# Mutating a minibinder against a 7TM-DISM receptor protein

The target is a 7TM-DISM receptor extracellular domain-containing protein from Campylobacterota.

Target sequence: MRLLFITFSLCIHLFGYDAFEIKSSLENFNSAPYTFYIQDKNNSLSSEDILTHQDLTQLKRNGQLANMLSPFWSRLEIKNGTDRIRHLILYNILPGTNYIDVYLYKNNTLEKKYLLGDMRKQSSKETLGRYAMFELLLEADAAYTIVSKVENYSIVNLSWILSDSNLFMTEESKKLGTVNNSVSIW

Starting binder: PPEVSDDEYAELVIEFKDVEAQFRRVAAERAGEPPPPLGGSNMPELSPAELLVRAKKNLARAKEQLARGSDDQSAEVLQFMIDNFEQMIAILEQ

Predicted starting complex, target first:
Amino acid sequence: MRLLFITFSLCIHLFGYDAFEIKSSLENFNSAPYTFYIQDKNNSLSSEDILTHQDLTQLKRNGQLANMLSPFWSRLEIKNGTDRIRHLILYNILPGTNYIDVYLYKNNTLEKKYLLGDMRKQSSKETLGRYAMFELLLEADAAYTIVSKVENYSIVNLSWILSDSNLFMTEESKKLGTVNNSVSIW
Amino acid sequence: PPEVSDDEYAELVIEFKDVEAQFRRVAAERAGEPPPPLGGSNMPELSPAELLVRAKKNLARAKEQLARGSDDQSAEVLQFMIDNFEQMIAILEQ
Repeated sequence: MRLLFITFSLCIHLFGYDAFEIKSSLENFNSAPYTFYIQDKNNSLSSEDILTHQDLTQLKRNGQLANMLSPFWSRLEIKNGTDRIRHLILYNILPGTNYIDVYLYKNNTLEKKYLLGDMRKQSSKETLGRYAMFELLLEADAAYTIVSKVENYSIVNLSWILSDSNLFMTEESKKLGTVNNSVSIW
Repeated sequence: PPEVSDDEYAELVIEFKDVEAQFRRVAAERAGEPPPPLGGSNMPELSPAELLVRAKKNLARAKEQLARGSDDQSAEVLQFMIDNFEQMIAILEQ
């Protein structure tokens, strides 16, 4: 009984809530193991359908799926388990994805929508130049659901890589300094 | 053989996407159509002969990774890439 209780408690803390809880700084955290997905073969689903969907499949760590000419949806639940506001950068490692629609929910209420992807005329400012990315502010102790619709003609990646904004910006500054030679004084 | 790492698998997927994008340009030129842009490609534009060499190299890499074993989602993608590399190679050899 005690061993069974301990095992059950660990499962609840790690996977029982279908949410990733942030308790420390993040640098290039792969959220794929906490991500669930479904192929929208008839292009008939909405982000609200995904938010409450009960039959999603868990994404494997590599995050890629073969596309058969239909959209894919993903759902990622995250919680800021700290007592401070967190500023995150979320980015997708597969360059050149045609369309990524991101729907940010807080407590089942849509707060923001981001329109990303290389086929959009208003390609958003990409810090890395080729990755789809967006910024997210998480209130203390608040839970969020990120629903994404991904369209690409061959392979899709449904993973978001998460970094604290300050850590992400620090790494980008080091890369720029190395490339430019103009910051060798540091 | 050692298990396929996340990095080597991801590199192969990116290579596939780059080869596929350049193949679409070759196919458009053969059809007399405007070539699509290479947006998002990390690979320099290759001649059809260079593209064929790159496709054959990456086909071999995909077969090797599939043979080492993967989870079901990764194996499906590896098989998809193999099938598409074989089709592209057959067309490029015409």

All structures and binding outcomes here are model predictions, so experiments might show something different.

## 1. E20D and F80G

In the binder's first helix, Glu20 rests against target Tyr153 and hydrogen-bonds to Ser154. In its third, Phe80 contacts target Ala66, Ser154 and Ile155. The variant is predicted to underperform the starting design, which remains the incumbent, the best so far.

No reliable bound arrangement emerges. Aspartate shortens the reach, while glycine removes a ring and tends to destabilize helices; either could be responsible.

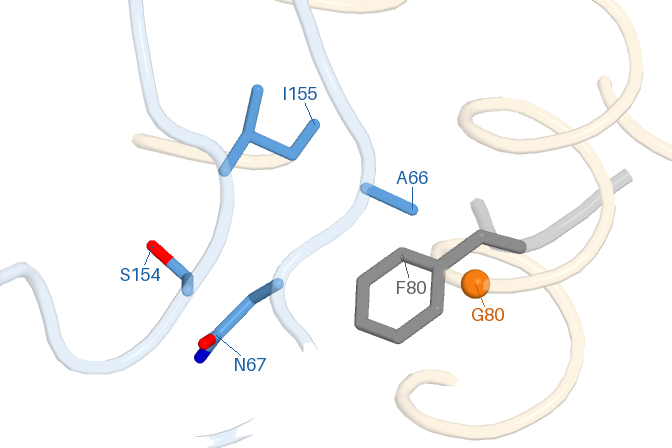
F80G beside target Ala66, Ser154 and Ile155, with the old side chain gray, the new one orange and target residues blue. These views use one predicted model apiece and draw its polar contacts as dashes; the description keeps to bonds found in a majority of the models.

## 2. Q73W and M81W

Both sites lie in the binder's third helix. Gln73 hydrogen-bonds to target Tyr37 and the backbone of Gln58 and Lys60, while Met81 touches target Ile155. With the tryptophans introduced, predicted affinity falls sharply, and the incumbent stays.

The model cannot place this variant with confidence. The bulky rings may not fit, though the blame cannot be divided between them.

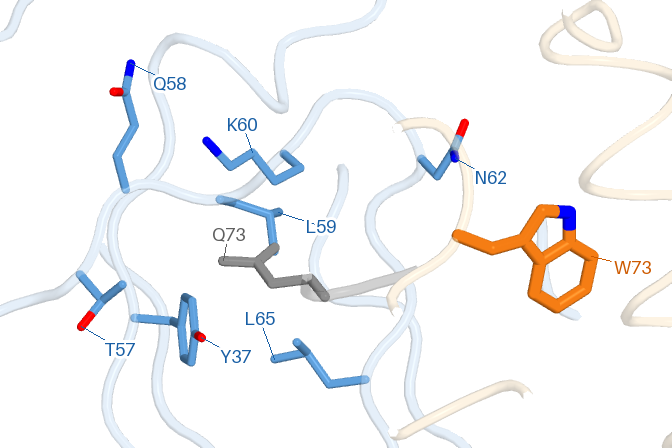
Q73W laid onto the earlier design's pose, near target Tyr37, Gln58, Lys60 and Leu65.

## 3. I14M

Ile14, in the binder's first helix, sits against target Pro95. In simulations of the complex, the variant binds far more favorably and becomes the incumbent.

Met14 also meets Pro95. Its flexible, unbranched chain may fit the proline ring better, and methionine suits helices. The contacts alone do not explain the gain, since some are actually lost, including binder Lys17's hydrogen bond to the backbone of target Gly96.

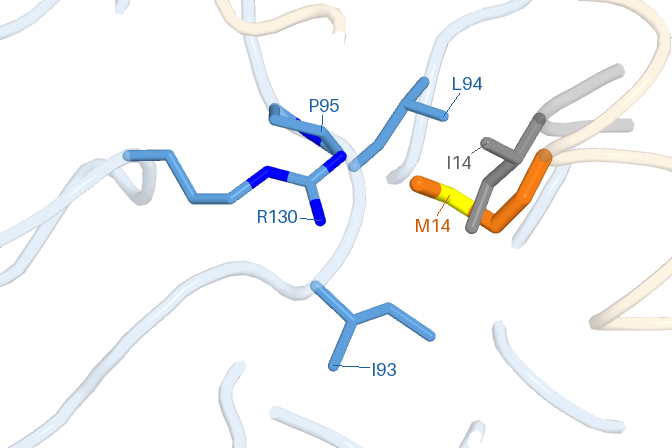
I14M beside target Ile93, Leu94, Pro95 and Arg130.

## 4. A10Q and K57A

The binder's Ala10, in the first helix, only grazes target Asn62, and its Lys57, in the second, has no lasting target contact. The variant is predicted to outperform the incumbent, so both mutations join I14M.

Gln10 hydrogen-bonds to target Asn62 and Gln64 and leans on Ile93, while binder Arg24 gains a hydrogen bond to target Tyr153. Ala57 stays off the interface. An amide reaching other amides is the likelier source of the gain, but neither mutation is tested alone.

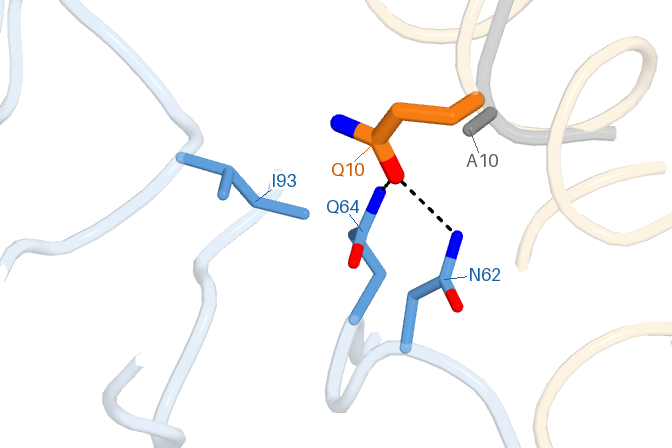
A10Q among target Asn62, Gln64 and Ile93.

## 5. R54A

Arg54, in the binder's second helix, does not consistently touch the target. With R54A introduced, predicted affinity holds about steady, and the incumbent is kept.

Ala54 makes no lasting contact either, so this side chain seems dispensable for binding. A backbone hydrogen bond appears between binder Gly39 and target Gly96, without evident benefit.

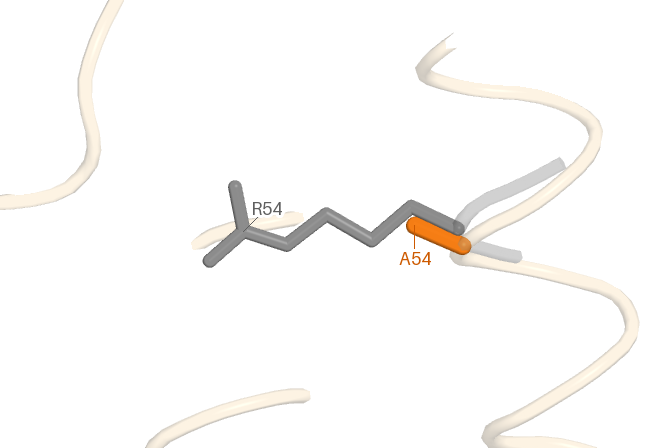
R54A, with no target residue close enough to be drawn.

## 6. V13A and P37A

The binder's Val13, in the first helix, lies against target Gln64, while its loop residue Pro37 has no regular partner on the target. The modelled variant binds far less favorably than the incumbent and is dropped.

Ala13 only brushes target Gln64, Leu94 and Ile155, and binder Met81 loses Ile155. Shrinking valine probably leaves a gap, although removing the proline could also loosen the loop.

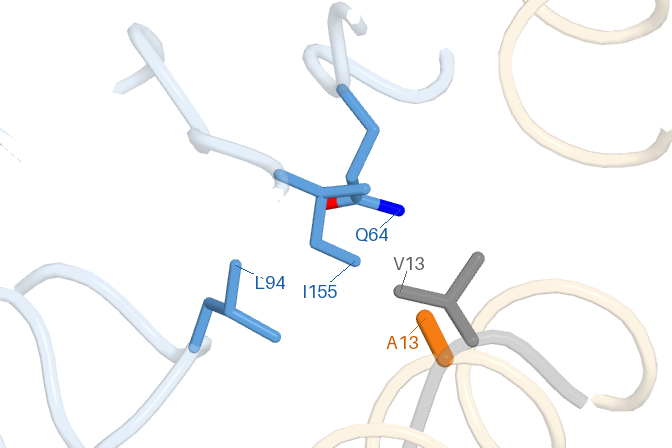
V13A near target Gln64, Leu94 and Ile155.

## 7. Q73L

In the incumbent, Gln73 hydrogen-bonds to the backbone of target Gln58 and Lys60 and nestles against Leu59, Lys60 and Leu65. The binder carrying Q73L is predicted to underperform by a wide margin and is discarded.

Leu73 merely skims target Asn62, and binder Val4, Ser5 and Tyr9 lose their hold on target Arg61. Leucine is about glutamine's size, but its side chain cannot hydrogen-bond. This target loop apparently needs an amide partner, which would also fit the earlier result with tryptophan.

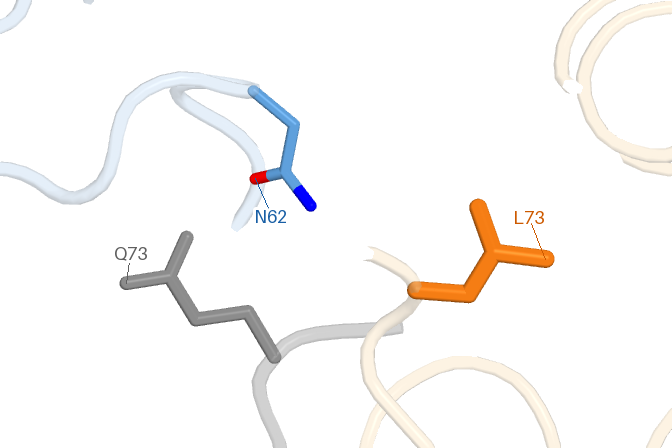
Q73L near target Asn62, with the old binder laid onto the new pose.

## 8. Y9L and I91E

The binder's Tyr9, in the first helix, lies against target Arg61; its Ile91, in the third, makes no sustained target contact. With these mutations, predicted affinity falls, leaving the incumbent in place.

Leu9 contacts target Asn62 instead, binder Gln10 loses its hydrogen bond to that residue, and Glu91 stays clear of the target. An aromatic ring offers arginine a flat face that leucine lacks, which may explain the loss, though I91E could contribute.

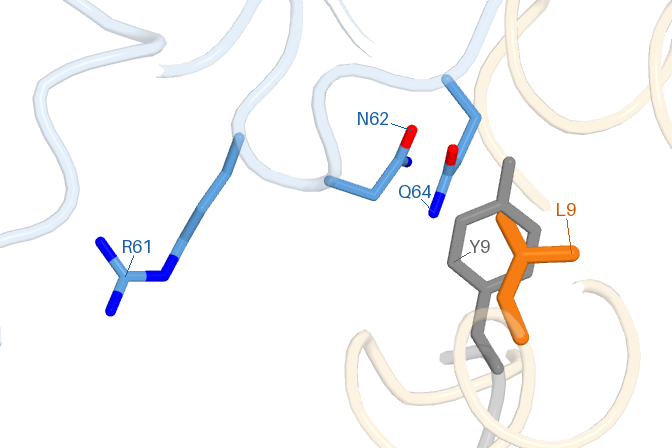
Y9L beside target Arg61, Asn62 and Gln64.

## 9. Y9L and V13A

These binder sites are a helical turn apart, with Tyr9 on target Arg61 and Val13 on target Gln64. In simulations, the variant binds far less favorably than the incumbent and is not kept.

Leu9 again shifts to target Asn62, costing binder Gln10 its hydrogen bond there, and Ala13 scarcely reaches the target. The drop exceeds that of Y9L with I91E, suggesting that Val13's bulk matters, though V13A is not isolated.

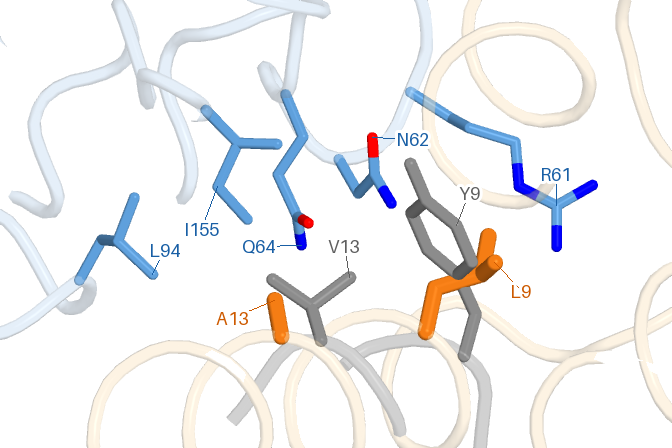
Y9L and V13A near target Arg61, Asn62, Gln64, Leu94 and Ile155.

## 10. Y9G

This mutation alone removes the binder ring that rests on target Arg61. The variant is predicted to fall far short of the incumbent, which stands.

Gly9 makes only glancing contact with target Gln64. The backbone of binder Val4 and Ser5 lets go of target Arg61, and binder Gln10 no longer bonds to Asn62. Together with the leucine variants, this suggests that tyrosine supports the surrounding hydrogen bonds. Glycine may also weaken the helix.

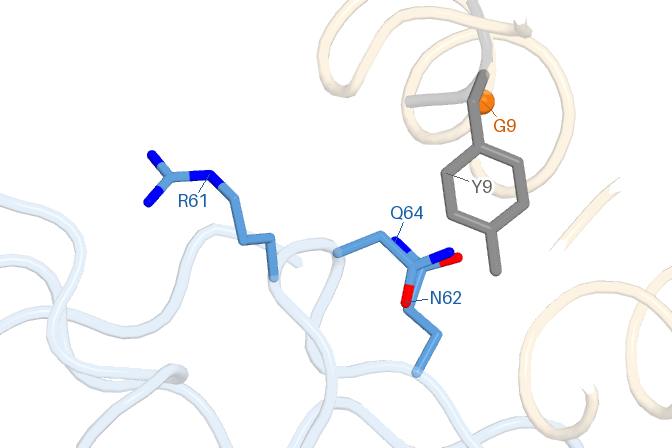
Y9G beside target Arg61, Asn62 and Gln64.

## 11. R24L

Arg24, further along the binder's first helix, both touches and hydrogen-bonds to target Tyr153. With leucine introduced, predicted affinity is essentially unchanged, and the incumbent remains.

Leu24 has no lasting target contact, so the arginine's interaction seems to be worth little. Water may compete well for that hydrogen bond.

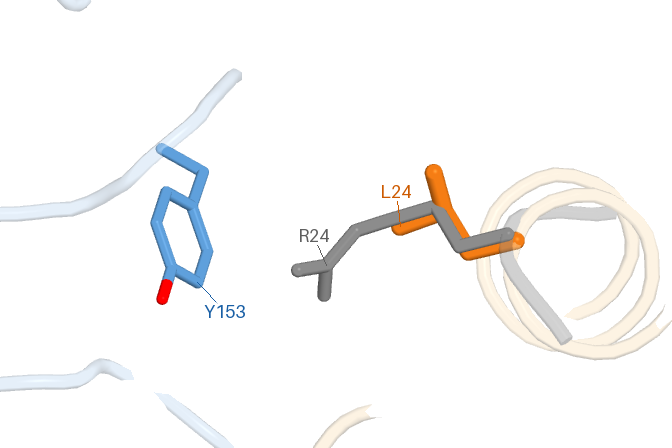
R24L near target Tyr153.

## 12. Q10D

The binder's Gln10 hydrogen-bonds to target Asn62 and Gln64 and touches Ile93. In the modelled complex, the Q10D variant binds much less favorably than the incumbent and is set aside.

Asp10 still bonds to Asn62 but loses Gln64 and Ile93. It is probably too short to span the site, and its side chain, unlike glutamine's, can only accept hydrogen bonds. Partly burying a charge may add to the cost.

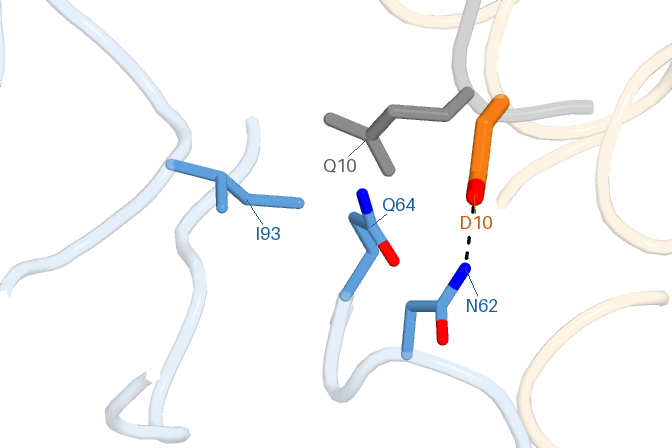
Q10D among target Asn62, Gln64 and Ile93.

## 13. R24Q

Here a neutral amide replaces the binder arginine that bonds to target Tyr153. The variant is predicted to roughly match the incumbent and does not replace it.

Gln24 forms no persistent contact with the target. Polar and hydrophobic replacements fare alike, suggesting that the positive charge is unnecessary.

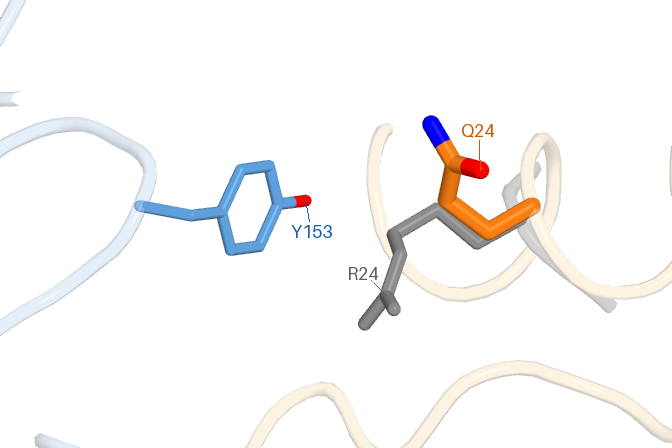
R24Q near target Tyr153.

## 14. Q10R

This variant puts a longer, positive side chain where binder Gln10 meets target Asn62, Gln64 and Ile93. With Q10R introduced, predicted affinity drops steeply, so Gln10 stays.

Arg10 keeps the Ile93 contact but bonds to neither Asn62 nor Gln64. Since a shorter acid and a longer base both fare badly, the site seems to prefer a neutral group of glutamine's reach that both donates and accepts hydrogen bonds.

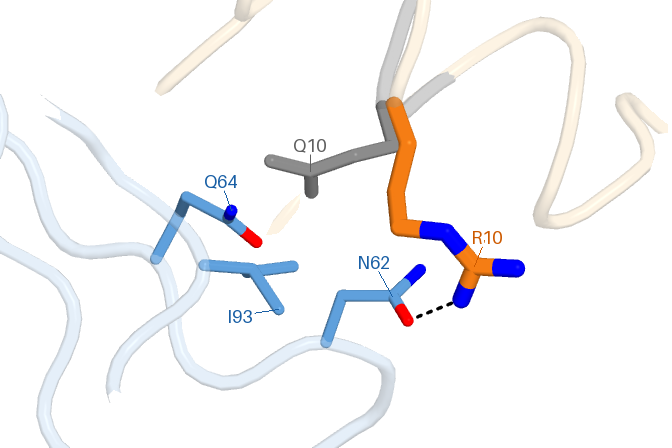
Q10R among target Asn62, Gln64 and Ile93.

## 15. R24A

Binder Arg24, the partner of target Tyr153, is now trimmed to a methyl group. In simulations, the variant binds about as favorably as the incumbent, which is retained.

Ala24 is out of steady contact, and binder Glu20 also stops resting on Tyr153. Even size appears unimportant here: a hydrogen bond in a structure need not contribute much to binding.

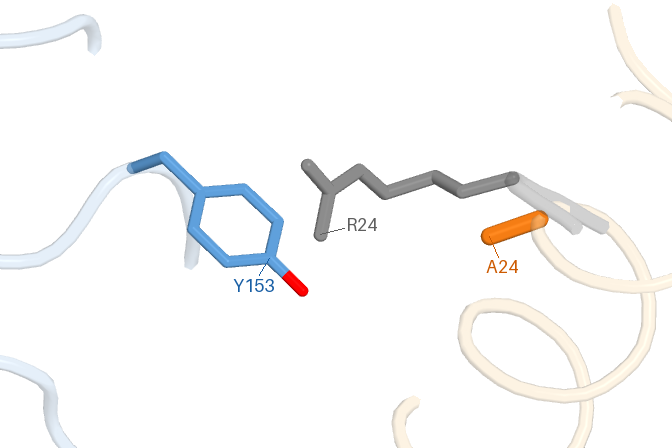
R24A near target Tyr153.

## 16. L38A and G39S

Both sites are in a binder loop. Leu38 has no regular target contact, and Gly39 passes lightly by target Gly96 and Asp118. The variant is predicted to perform on a par with the incumbent and is not adopted.

Ala38 remains off the interface, and Ser39 only grazes Asp118. These positions probably tolerate the changes because they engage the target so little.

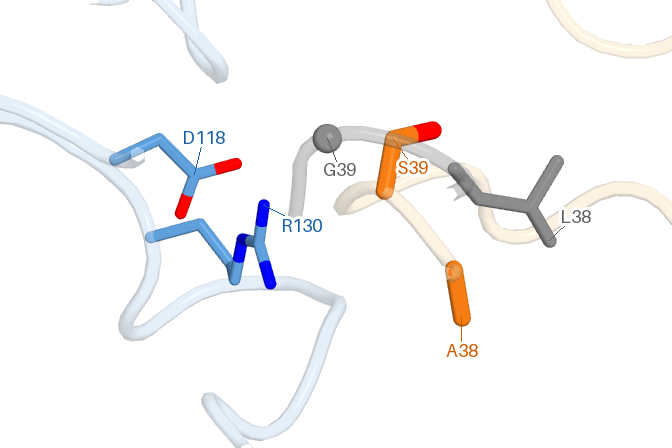
L38A and G39S near target Asp118 and Arg130.

## 17. F16P

Phe16, within the binder's first helix, presses against target Ile155. With proline introduced, predicted affinity falls heavily, and the incumbent holds.

The model finds no dependable placement for this variant. Proline removes the hydrophobic ring and lacks the backbone NH that a helix needs, so the loss may reflect a distorted helix as much as a missing contact.

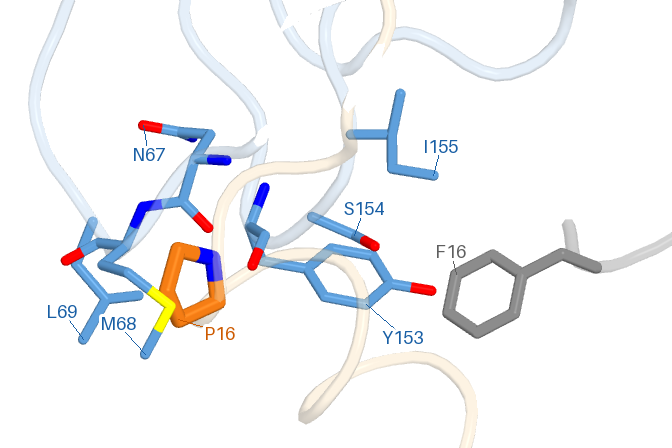
F16P laid onto the earlier design's pose, near target Met68, Tyr153, Ser154 and Ile155.

## 18. E20D and V77S

The binder's Glu20 touches target Tyr153 and hydrogen-bonds to Ser154. Its Val77, in the third helix, fits against target Gln64, Leu65 and Ile155. The modelled variant binds far less favorably than the incumbent and is rejected.

Asp20 hardly reaches Ser154, and Ser77 trades valine's packing for a hydrogen bond to the backbone of target Ala66. Binder Asp72 loses its salt bridge to target Lys60, and binder Met81 leaves Ile155. New contacts elsewhere evidently do not compensate. Both variants containing E20D fare worse, but neither isolates it.

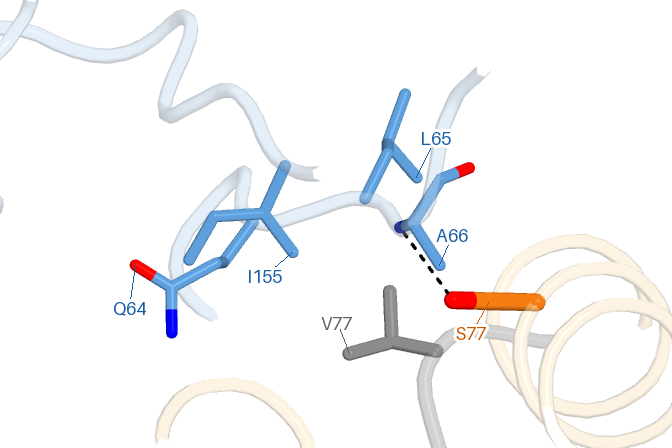
V77S beside target Gln64, Leu65, Ala66 and Ile155.

## What the predictions favor

The best design overall is variant 4, carrying A10Q, I14M and K57A. It is predicted to bind far better than the start, through a confidently modelled interface.

Final binder: PPEVSDDEYQELVMEFKDVEAQFRRVAAERAGEPPPPLGGSNMPELSPAELLVRAKANLARAKEQLARGSDDQSAEVLQFMIDNFEQMIAILEQ

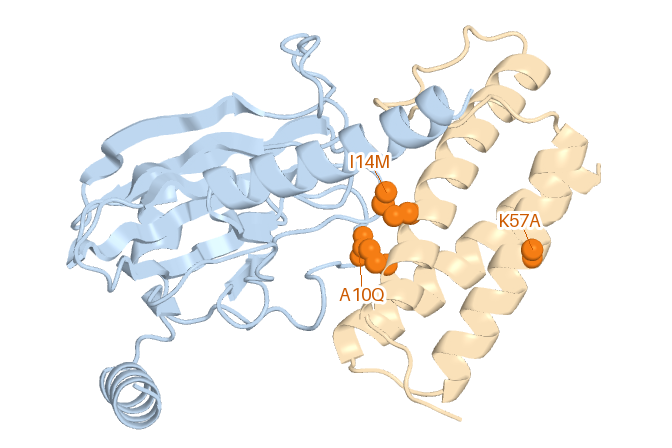
The final complex, with the target pale blue, the binder pale orange and side chains that differ from the start as orange spheres.

The predictions favor a binder whose first and third helices grip the target's loops. Along the target stretch from Gln58 to Leu65, they favor neutral amides: binder Gln73 for the exposed backbone, and binder Gln10 for Asn62 and Gln64. Binder Tyr9 supplies an aromatic face for target Arg61. Binder Asp6 and Asp72 form salt bridges with target Arg61 and Lys60, respectively, though neither is tested by mutation.

Against target Pro95, methionine is favored over isoleucine at binder position 14, the clearest single gain. Hydrophobic bulk also appears worth keeping at binder Val13, against target Gln64, and at binder Phe16, Val77, Phe80 and Met81, around target Ile155. Binder Glu20 seems to need its length to reach target Ser154. The evidence for this group is less direct, coming from paired mutations or a proline.

Binder positions 24, 38, 39 and 54 tolerate the replacements tried. The predictions argue against a charge at position 10, a hydrophobic residue at 73, smaller side chains at 9 or 13, and glycine or proline at the helical contact sites tested.